The target is the flagellar secretion chaperone FliS from Clostridia.

Target sequence: MQNPYEKYRQQSVMTMTQGDMISLLYSELGDRLGKGLICLENKDYEGCNTAFKKAQEILTHLTATLDRKYEVADKLAALYDFFKYQIIQSNIRKEAGPVEEILPMIKELQEVFVQADKQVRIENSVG

Starting minibinder: MKLGEILEAFIAFLKAFEPYLSPRNRRLLRRMERKMESGEIDPDEPVTDESLQRMQRLIYKDE

Structure prediction before any mutation:
Amino acid sequence: MQNPYEKYRQQSVMTMTQGDMISLLYSELGDRLGKGLICLENKDYEGCNTAFKKAQEILTHLTATLDRKYEVADKLAALYDFFKYQIIQSNIRKEAGPVEEILPMIKELQEVFVQADKQVRIENSVG
Amino acid sequence: MKLGEILEAFIAFLKAFEPYLSPRNRRLLRRMERKMESGEIDPDEPVTDESLQRMQRLIYKDE
């Protein structure tokens, strides 16, 4: 029992709903993209690379959260692949454009997931 | 990659979550459908920085 706080943190992650996890991933995605754009503006290409690679990892994780029994999951996976492609292009070219072009879509997806998670939590009461 | 693949995927997502859409999300969905139907967004147009920017102006344009 040397690290009870580590055990508590693991239990918190295990009690987090899938919707809560998706919301956190989207929030982090937006933050990393924003940071990468600031780095680009400042010509901090190492910082940009770090931020955009993290954003790509988040999109891979979002793809892993998909419930593949629903047909929309394939469409959403295609969107996530497109977002990753744009991030890679922005990083390779050192241009903000490709990332700036996907930000509005990412924010719309995030808004919908937040609203859906809120509604599903009420309907599917975990307690 | 074509503009239609991206927009169709986004439309499919919004339709699948239709009970949870805000009025703004619903207007966005209808606008995307209209621009595809009218041909203002060409589904066969290749994805480029220019075509994406044009698509976004058409979809998010204030009226």

All structures and binding outcomes here are computational estimates, and none has been measured.

## Mutant 1: I6W + A12Q

I6W + A12Q is worth a look, because it is predicted to impair binding severely. In the starting binder, I6 rests against the target's F82 and M105, and A12 against its K75. The mutant cannot be placed reliably on the target. Tryptophan may be too bulky for position 6, but its effect is not separated from the glutamine's. The starting design stays.

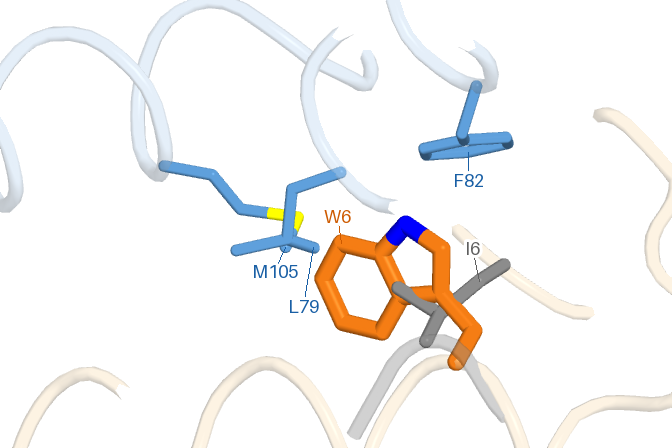
I6W overlaid on the earlier pose beside target L79, F82 and M105, with the old side chain gray, the new one orange and target residues blue. Each close-up shows one of several predicted models, with close polar atoms joined by dashes; the description keeps to bonds found in a majority of the models.

## Mutant 2: I6N + Y20F

Put simply, I6N + Y20F makes the modelled binder stick far less tightly. Asparagine brings a polar amide to the target's nonpolar F82 and M105, while phenylalanine removes the hydroxyl from a ring lying on target A116 and Q119. No dependable pose emerges. The cost of burying the amide is one plausible cause, and both changes are dropped.

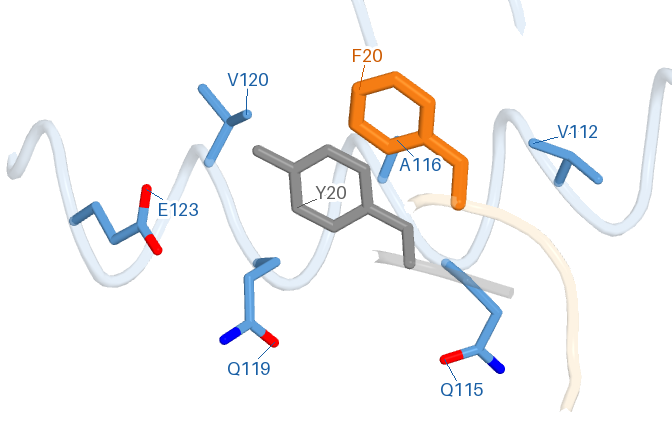
Y20F overlaid on the earlier pose, near target Q115, A116 and Q119.

## Mutant 3: E8R + Y20E

Compared with the starting design, E8R + Y20E is computed to be far worse, and is discarded. Binder E8 has no steady partner, whereas Y20 covers target A116 and Q119. A short, charged glutamate probably replaces that aromatic surface poorly, although the new complex is too uncertain to show this.

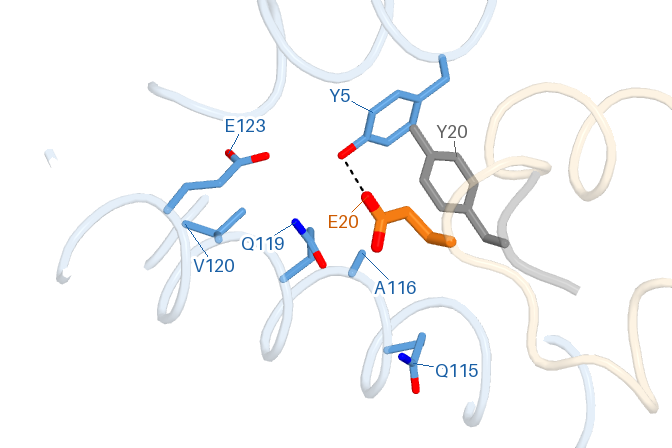
Y20E with target residues including A116, Q119 and E123.

## Mutant 4: F10I + F13S

In models of the complex, the F10I + F13S mutant binds far less favorably than the starting design and finds no convincing pose. Binder F10 ordinarily touches target L79, M105, E108 and L109, and F13 sits among target L76, L109, V112 and F113. Serine would presumably leave that second, hydrophobic site unfilled. The pair is not kept.

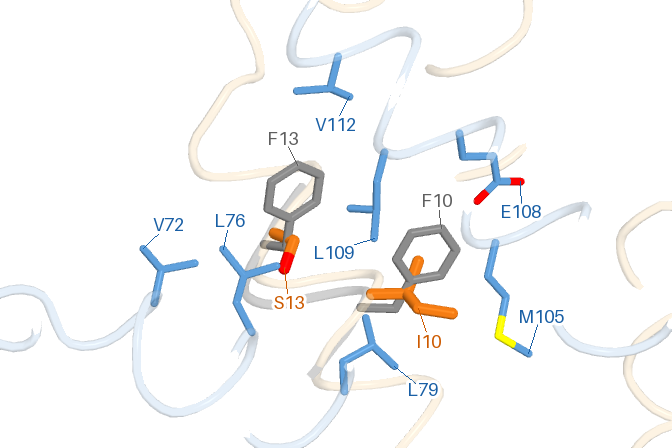
F13S and F10I among target L76, L79, M105, L109 and V112.

## Mutant 5: F17Y + Q56M

By the prediction, F17Y + Q56M appears to boost binding. Binder Y17 keeps the old ring's contacts with target V112, F113 and A116 and also reaches S12. On the binder's third helix, M56 gives up glutamine's hydrogen bond to the target's E101 backbone and lies against P104 and M105, a nonpolar surface suited to its flexible chain. Binder F10 loses target L79.

Either change could supply the gain. Both are carried forward in the best design so far.

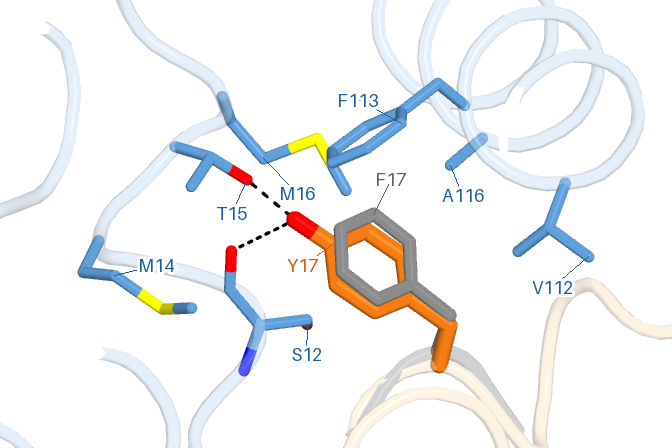
F17Y near target S12, V112, F113 and A116, with the old binder overlaid on the new pose.

## Mutant 6: F10Y + F13R

F10Y + F13R merits attention, because it sharply impairs predicted binding. It adds a hydroxyl beside target M105 and L109 and sends a charge toward the cluster of target L76, L109, V112 and F113. No trustworthy pose results, perhaps because these polar groups would shed water with little compensation. Neither change is retained.

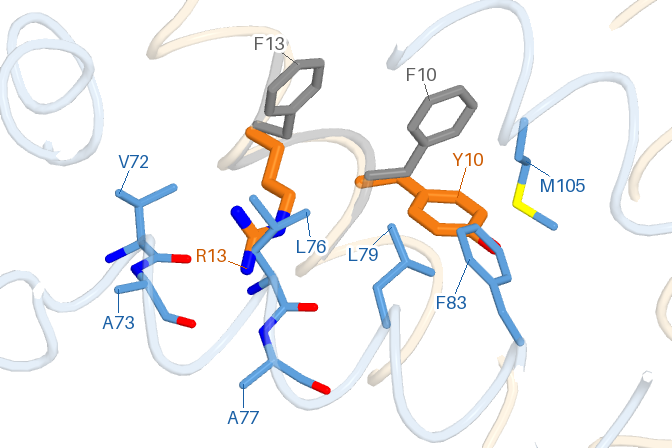
F13R and F10Y overlaid on the earlier pose, near target V72, L76, L79 and M105.

## Mutant 7: A9Y + K15Q + R24K + V47S

In short, A9Y + K15Q + R24K + V47S is expected to make the binder hold much less tightly. Y9 extends alanine's contact with target K75 to A78 and L79, but charge pairing suffers. Q15 loses lysine's salt bridge to target E6 and its contacts with Y5 and Y8, while also escaping the like charge of R9. K24 only grazes target E108, where arginine bridges both E108 and E111. Binder position 47 remains marginal to target F82.

The lost salt bridges may outweigh the added packing, and the set is dropped.

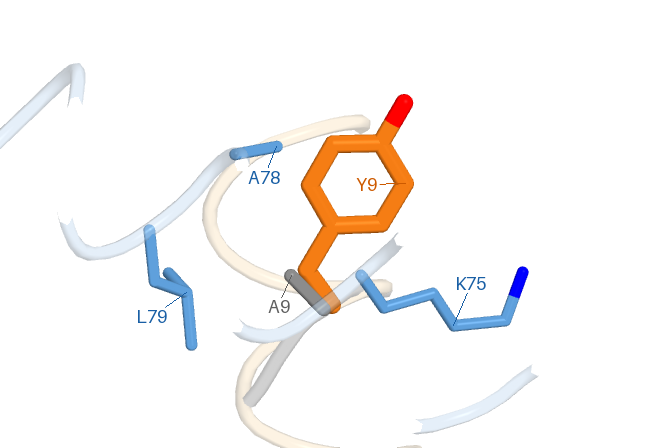
A9Y beside target K75, A78 and L79.

## Mutant 8: L28F + Y60R

Against the best design so far, L28F + Y60R is predicted to be worse, and is set aside. F28 meets target E108 as leucine does, but R60 keeps only P104 of tyrosine's target partners, P104 and E108. Farther away, binder Y17, L21 and R24 lose target A116, V112 and E111 respectively, which suggests a shift in how the binder sits.

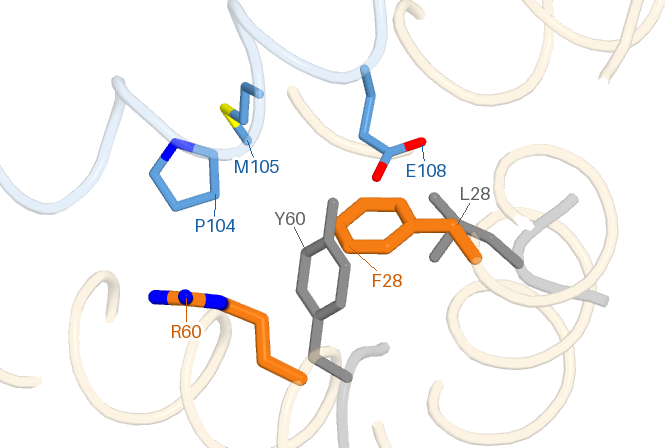
Y60R and L28F with target P104, M105 and E108.

## Mutant 9: F10N + F13L

When the complex is modelled, F10N + F13L binds far less favorably than the best design so far, with no well-defined pose. Asparagine puts a polar group where a ring meets target M105 and L109. Leucine stays hydrophobic but may underfill the space among target L76, L109, V112 and F113. Either could be responsible, and both are dropped.

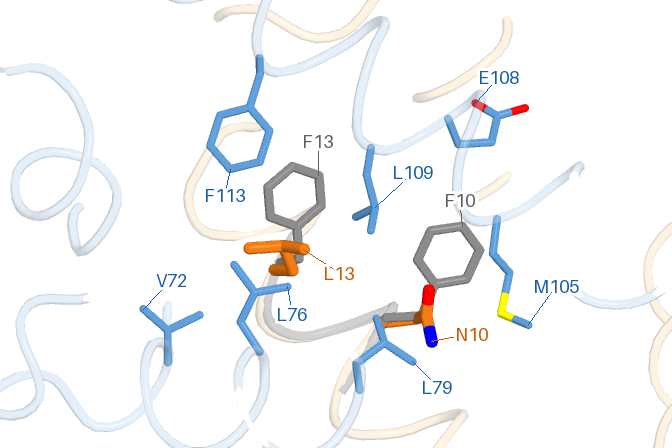
F13L and F10N overlaid on the earlier pose, among target L76, M105, L109 and F113.

## Mutant 10: L14F + N25Q + E33K + I59V

According to the calculation, L14F + N25Q + E33K + I59V appears to strengthen binding. Where binder L14 only brushes target V112, the larger F14 rests on both V112 and E108. Binder N25 hydrogen-bonds to target E108 and E111; the longer Q25 bonds to the side chain and backbone of E108 and leans on E111. K33 gives up glutamate's contacts with target N3 and Y5, and binder position 59 has no steady partner before or after.

The closer fit around target E108 is the likeliest benefit, though no change is tested alone. All four enter the best design so far.

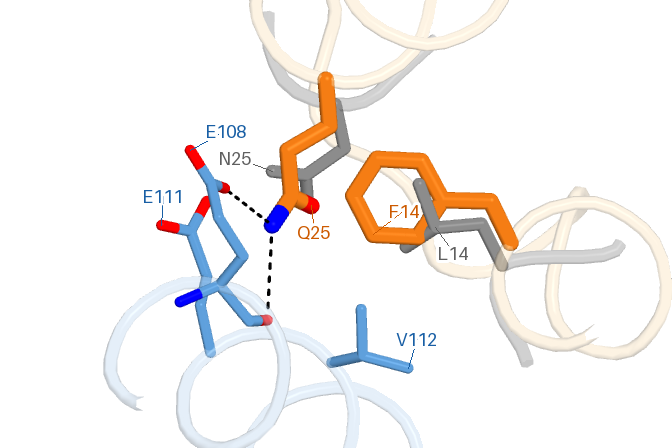
N25Q and L14F with target E108, E111 and V112.

## Mutant 11: F10I + Y60W

F10I + Y60W is worth a look, because it is predicted to improve binding. The smaller I10 retains target M105 but loses E108 and L109. W60 preserves tyrosine's contact with target P104 and its hydrogen bond to E108, while spreading over M105 and E108. Binder V47 also settles onto target F82.

The indole, a broad surface that still donates a hydrogen bond, may more than repay the lost packing. Since isoleucine is tolerated here, F13S becomes the stronger suspect in mutant 4. F10I and Y60W both join the best design so far.

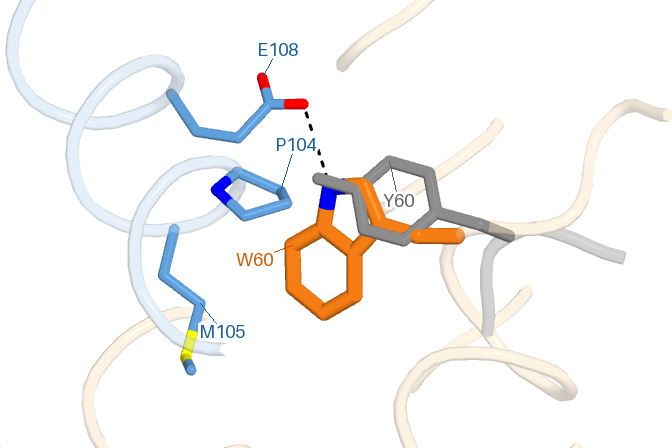
Y60W against target P104, M105 and E108.

## Mutant 12: A9D + Q53Y

Put simply, A9D + Q53Y leaves the modelled binder sticking about as before. D9 touches target K75 and L79 just as alanine does, forming no salt bridge with the lysine. Y53 makes less contact with target E101 than glutamine. Elsewhere, gains at target L79 and V72 may offset binder V47's loss of target F82. Neither change is adopted.

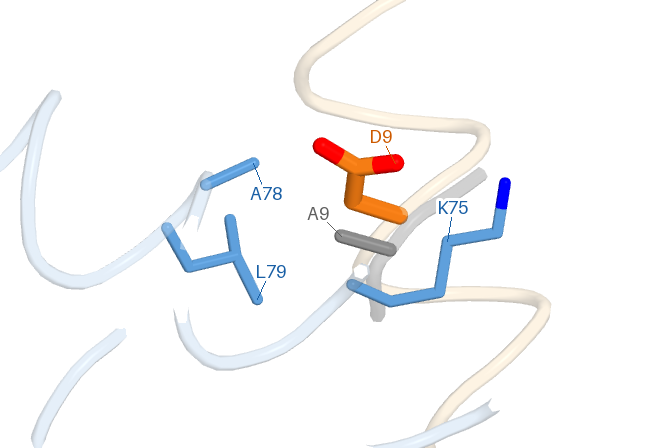
A9D beside target K75, A78 and L79.

## Mutant 13: M56N + W60V

Relative to the best design so far, M56N + W60V is computed to be worse. N56 exchanges packing on target P104 and M105 for hydrogen bonds to E101. V60 reaches only target P104, losing M105 and E108 along with the indole's hydrogen bond. The new polar bonds apparently cannot pay for uncovering this patch, so M56 and W60 stay.

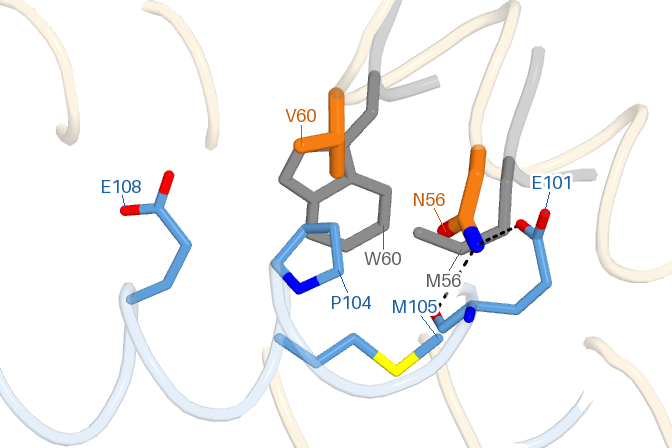
M56N and W60V with target E101, P104, M105 and E108.

## Mutant 14: Y20K + R24K

In the predicted complex, Y20K + R24K binds far less favorably than the best design so far. K20 retains target A116 and Q119 but not Q115. K24 pairs with target E108 alone, whereas arginine's wider head also engages E111, and binder W60 loses its hydrogen bond to target E108. A weakened polar network and the missing ring may both contribute. The pair is discarded.

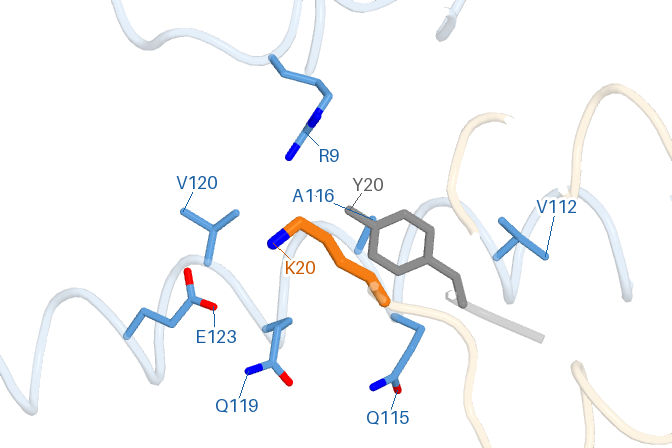
Y20K near target Q115, A116 and Q119.

## Mutant 15: I6F + F13W

By the prediction, I6F + F13W appears to compromise binding badly, and is not kept. Both larger residues hold their old partners, with F6 adding target L79 and W13 a hydrogen bond to the target's L109 backbone. However, binder Q25 loses its hydrogen bonds to target E108, and Y20 leaves target Q115. Extra bulk may push other parts of the interface out of register.

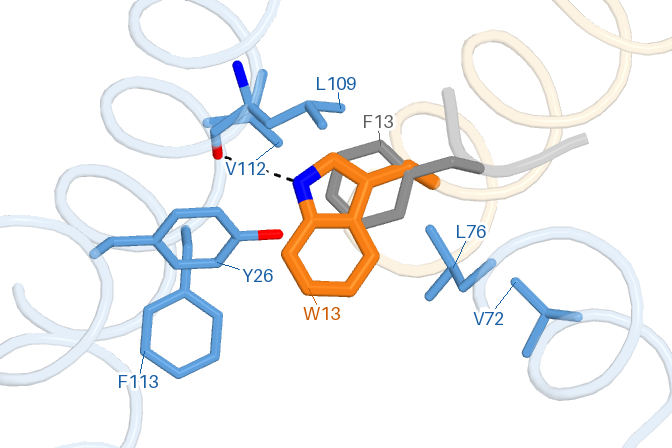
F13W among target L76, L109, V112 and F113.

## Mutant 16: I6M + A9Q + Y17M + D49E

I6M + A9Q + Y17M + D49E deserves a look, because it greatly impairs computed binding. M6 retains target F82 and M105, and Q9 adds target A78. M17 keeps target V112 but loses the aromatic partner F113. E49 preserves the salt bridge to target R93 while approaching the like-charged E95. The lost ring and this repulsion may matter, but the contacts hardly explain so large a drop. None is carried forward.

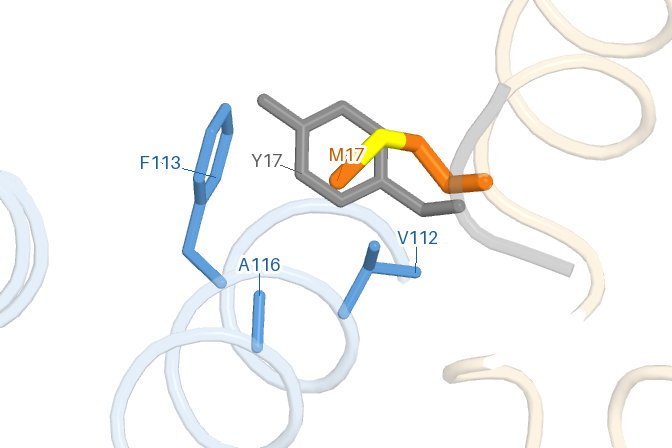
Y17M beside target V112, F113 and A116.

## Mutant 17: Y17R + L28E

In short, Y17R + L28E is expected to loosen the binder's hold greatly. Arginine replaces a ring on the target's hydrophobic V112 and F113, and glutamate replaces a leucine lying against its acidic E108. Charge burial and repulsion are reasonable guesses, although there is no reliable pose to inspect. Both changes are dropped.

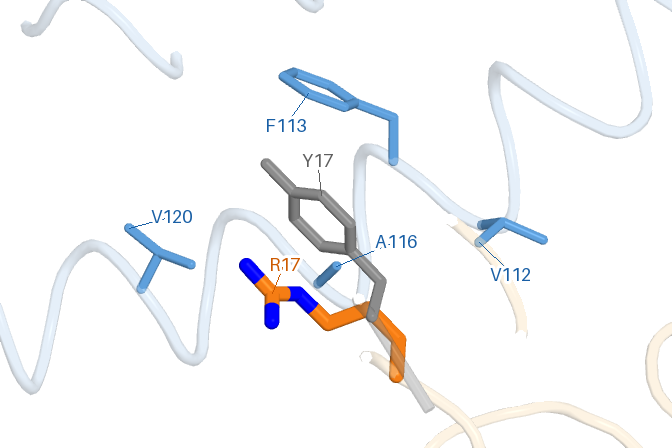
Y17R with target V112, F113, A116 and V120.

## Mutant 18: I6W + D49E

Set beside the best design so far, I6W + D49E is predicted to be far worse. W6 adds target L79 to F82 and M105, but E49 loses the salt bridge to target R93 and lies against the like-charged E101. Binder F14 and L28 come away from target E108, and L52 from target E101. Bulk at position 6 and misplaced charge may both unseat the binder, and neither change is kept.

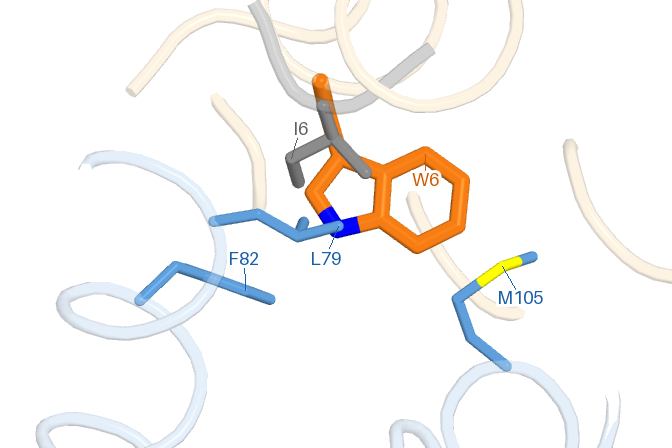
I6W against target L79, F82 and M105.

## Mutant 19: I6V + F14M

In models of the complex, I6V + F14M binds about as favorably as the best design so far. Valine, branched like isoleucine, still reaches target F82 and M105. M14 holds target V112 but loses E108. Binder F13 and Y17 leave target F113, perhaps balanced by new packing on target A116 and V120 and a hydrogen bond to Q115. The pair is not adopted.

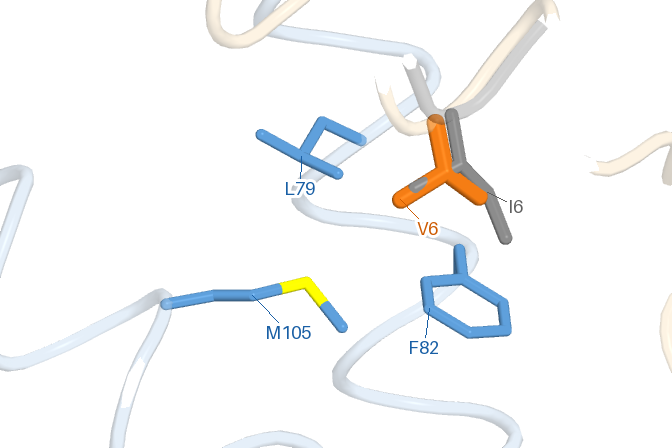
I6V against target L79, F82 and M105.

## What FliS wants from a binder

The best design overall is mutant 11, predicted to bind far better than the start. It carries F10I + L14F + F17Y + N25Q + E33K + Q56M + I59V + Y60W.

Final sequence: MKLGEILEAIIAFFKAYEPYLSPRQRRLLRRMKRKMESGEIDPDEPVTDESLQRMMRLVWKDE

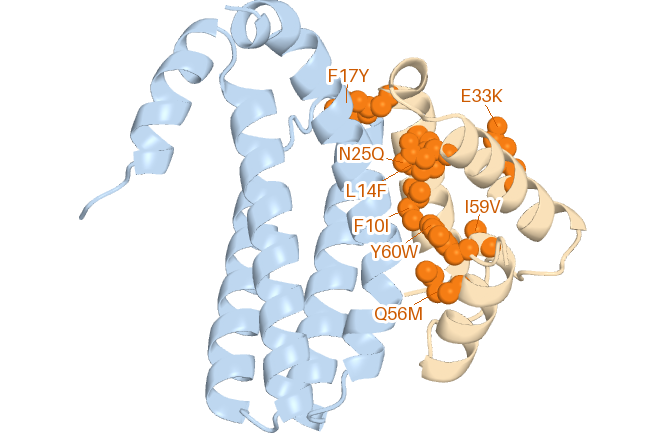
The final complex, with the target pale blue, the binder pale orange and side chains that differ from the start as orange spheres.

Because every mutant combines changes, preferences at single positions are inferences. The predictions favor a first helix with closely sized nonpolar side chains: isoleucine or valine at 6 against target F82 and M105, isoleucine or phenylalanine at 10 against M105, and phenylalanine at 13 among target L76, L109, V112 and F113. Aromatic rings at binder positions 14, 17 and 20 extend the cover from target E108 to Q119, with methionine also tolerated at 14.

On the second helix, the predictions favor R24 and Q25, long polar residues that engage the target's E108 and E111. On the third, they favor M56 and W60 over target P104 and M105, and D49 paired with target R93.

They disfavor charged or small polar residues at binder positions 6, 10, 13, 17 and 20, large rings at 6, tryptophan at 13, lysine at 24, and added negative charge beside the target's glutamates. Extra local contact appears to be a poor bargain when it costs the hydrogen bonds and salt bridges elsewhere.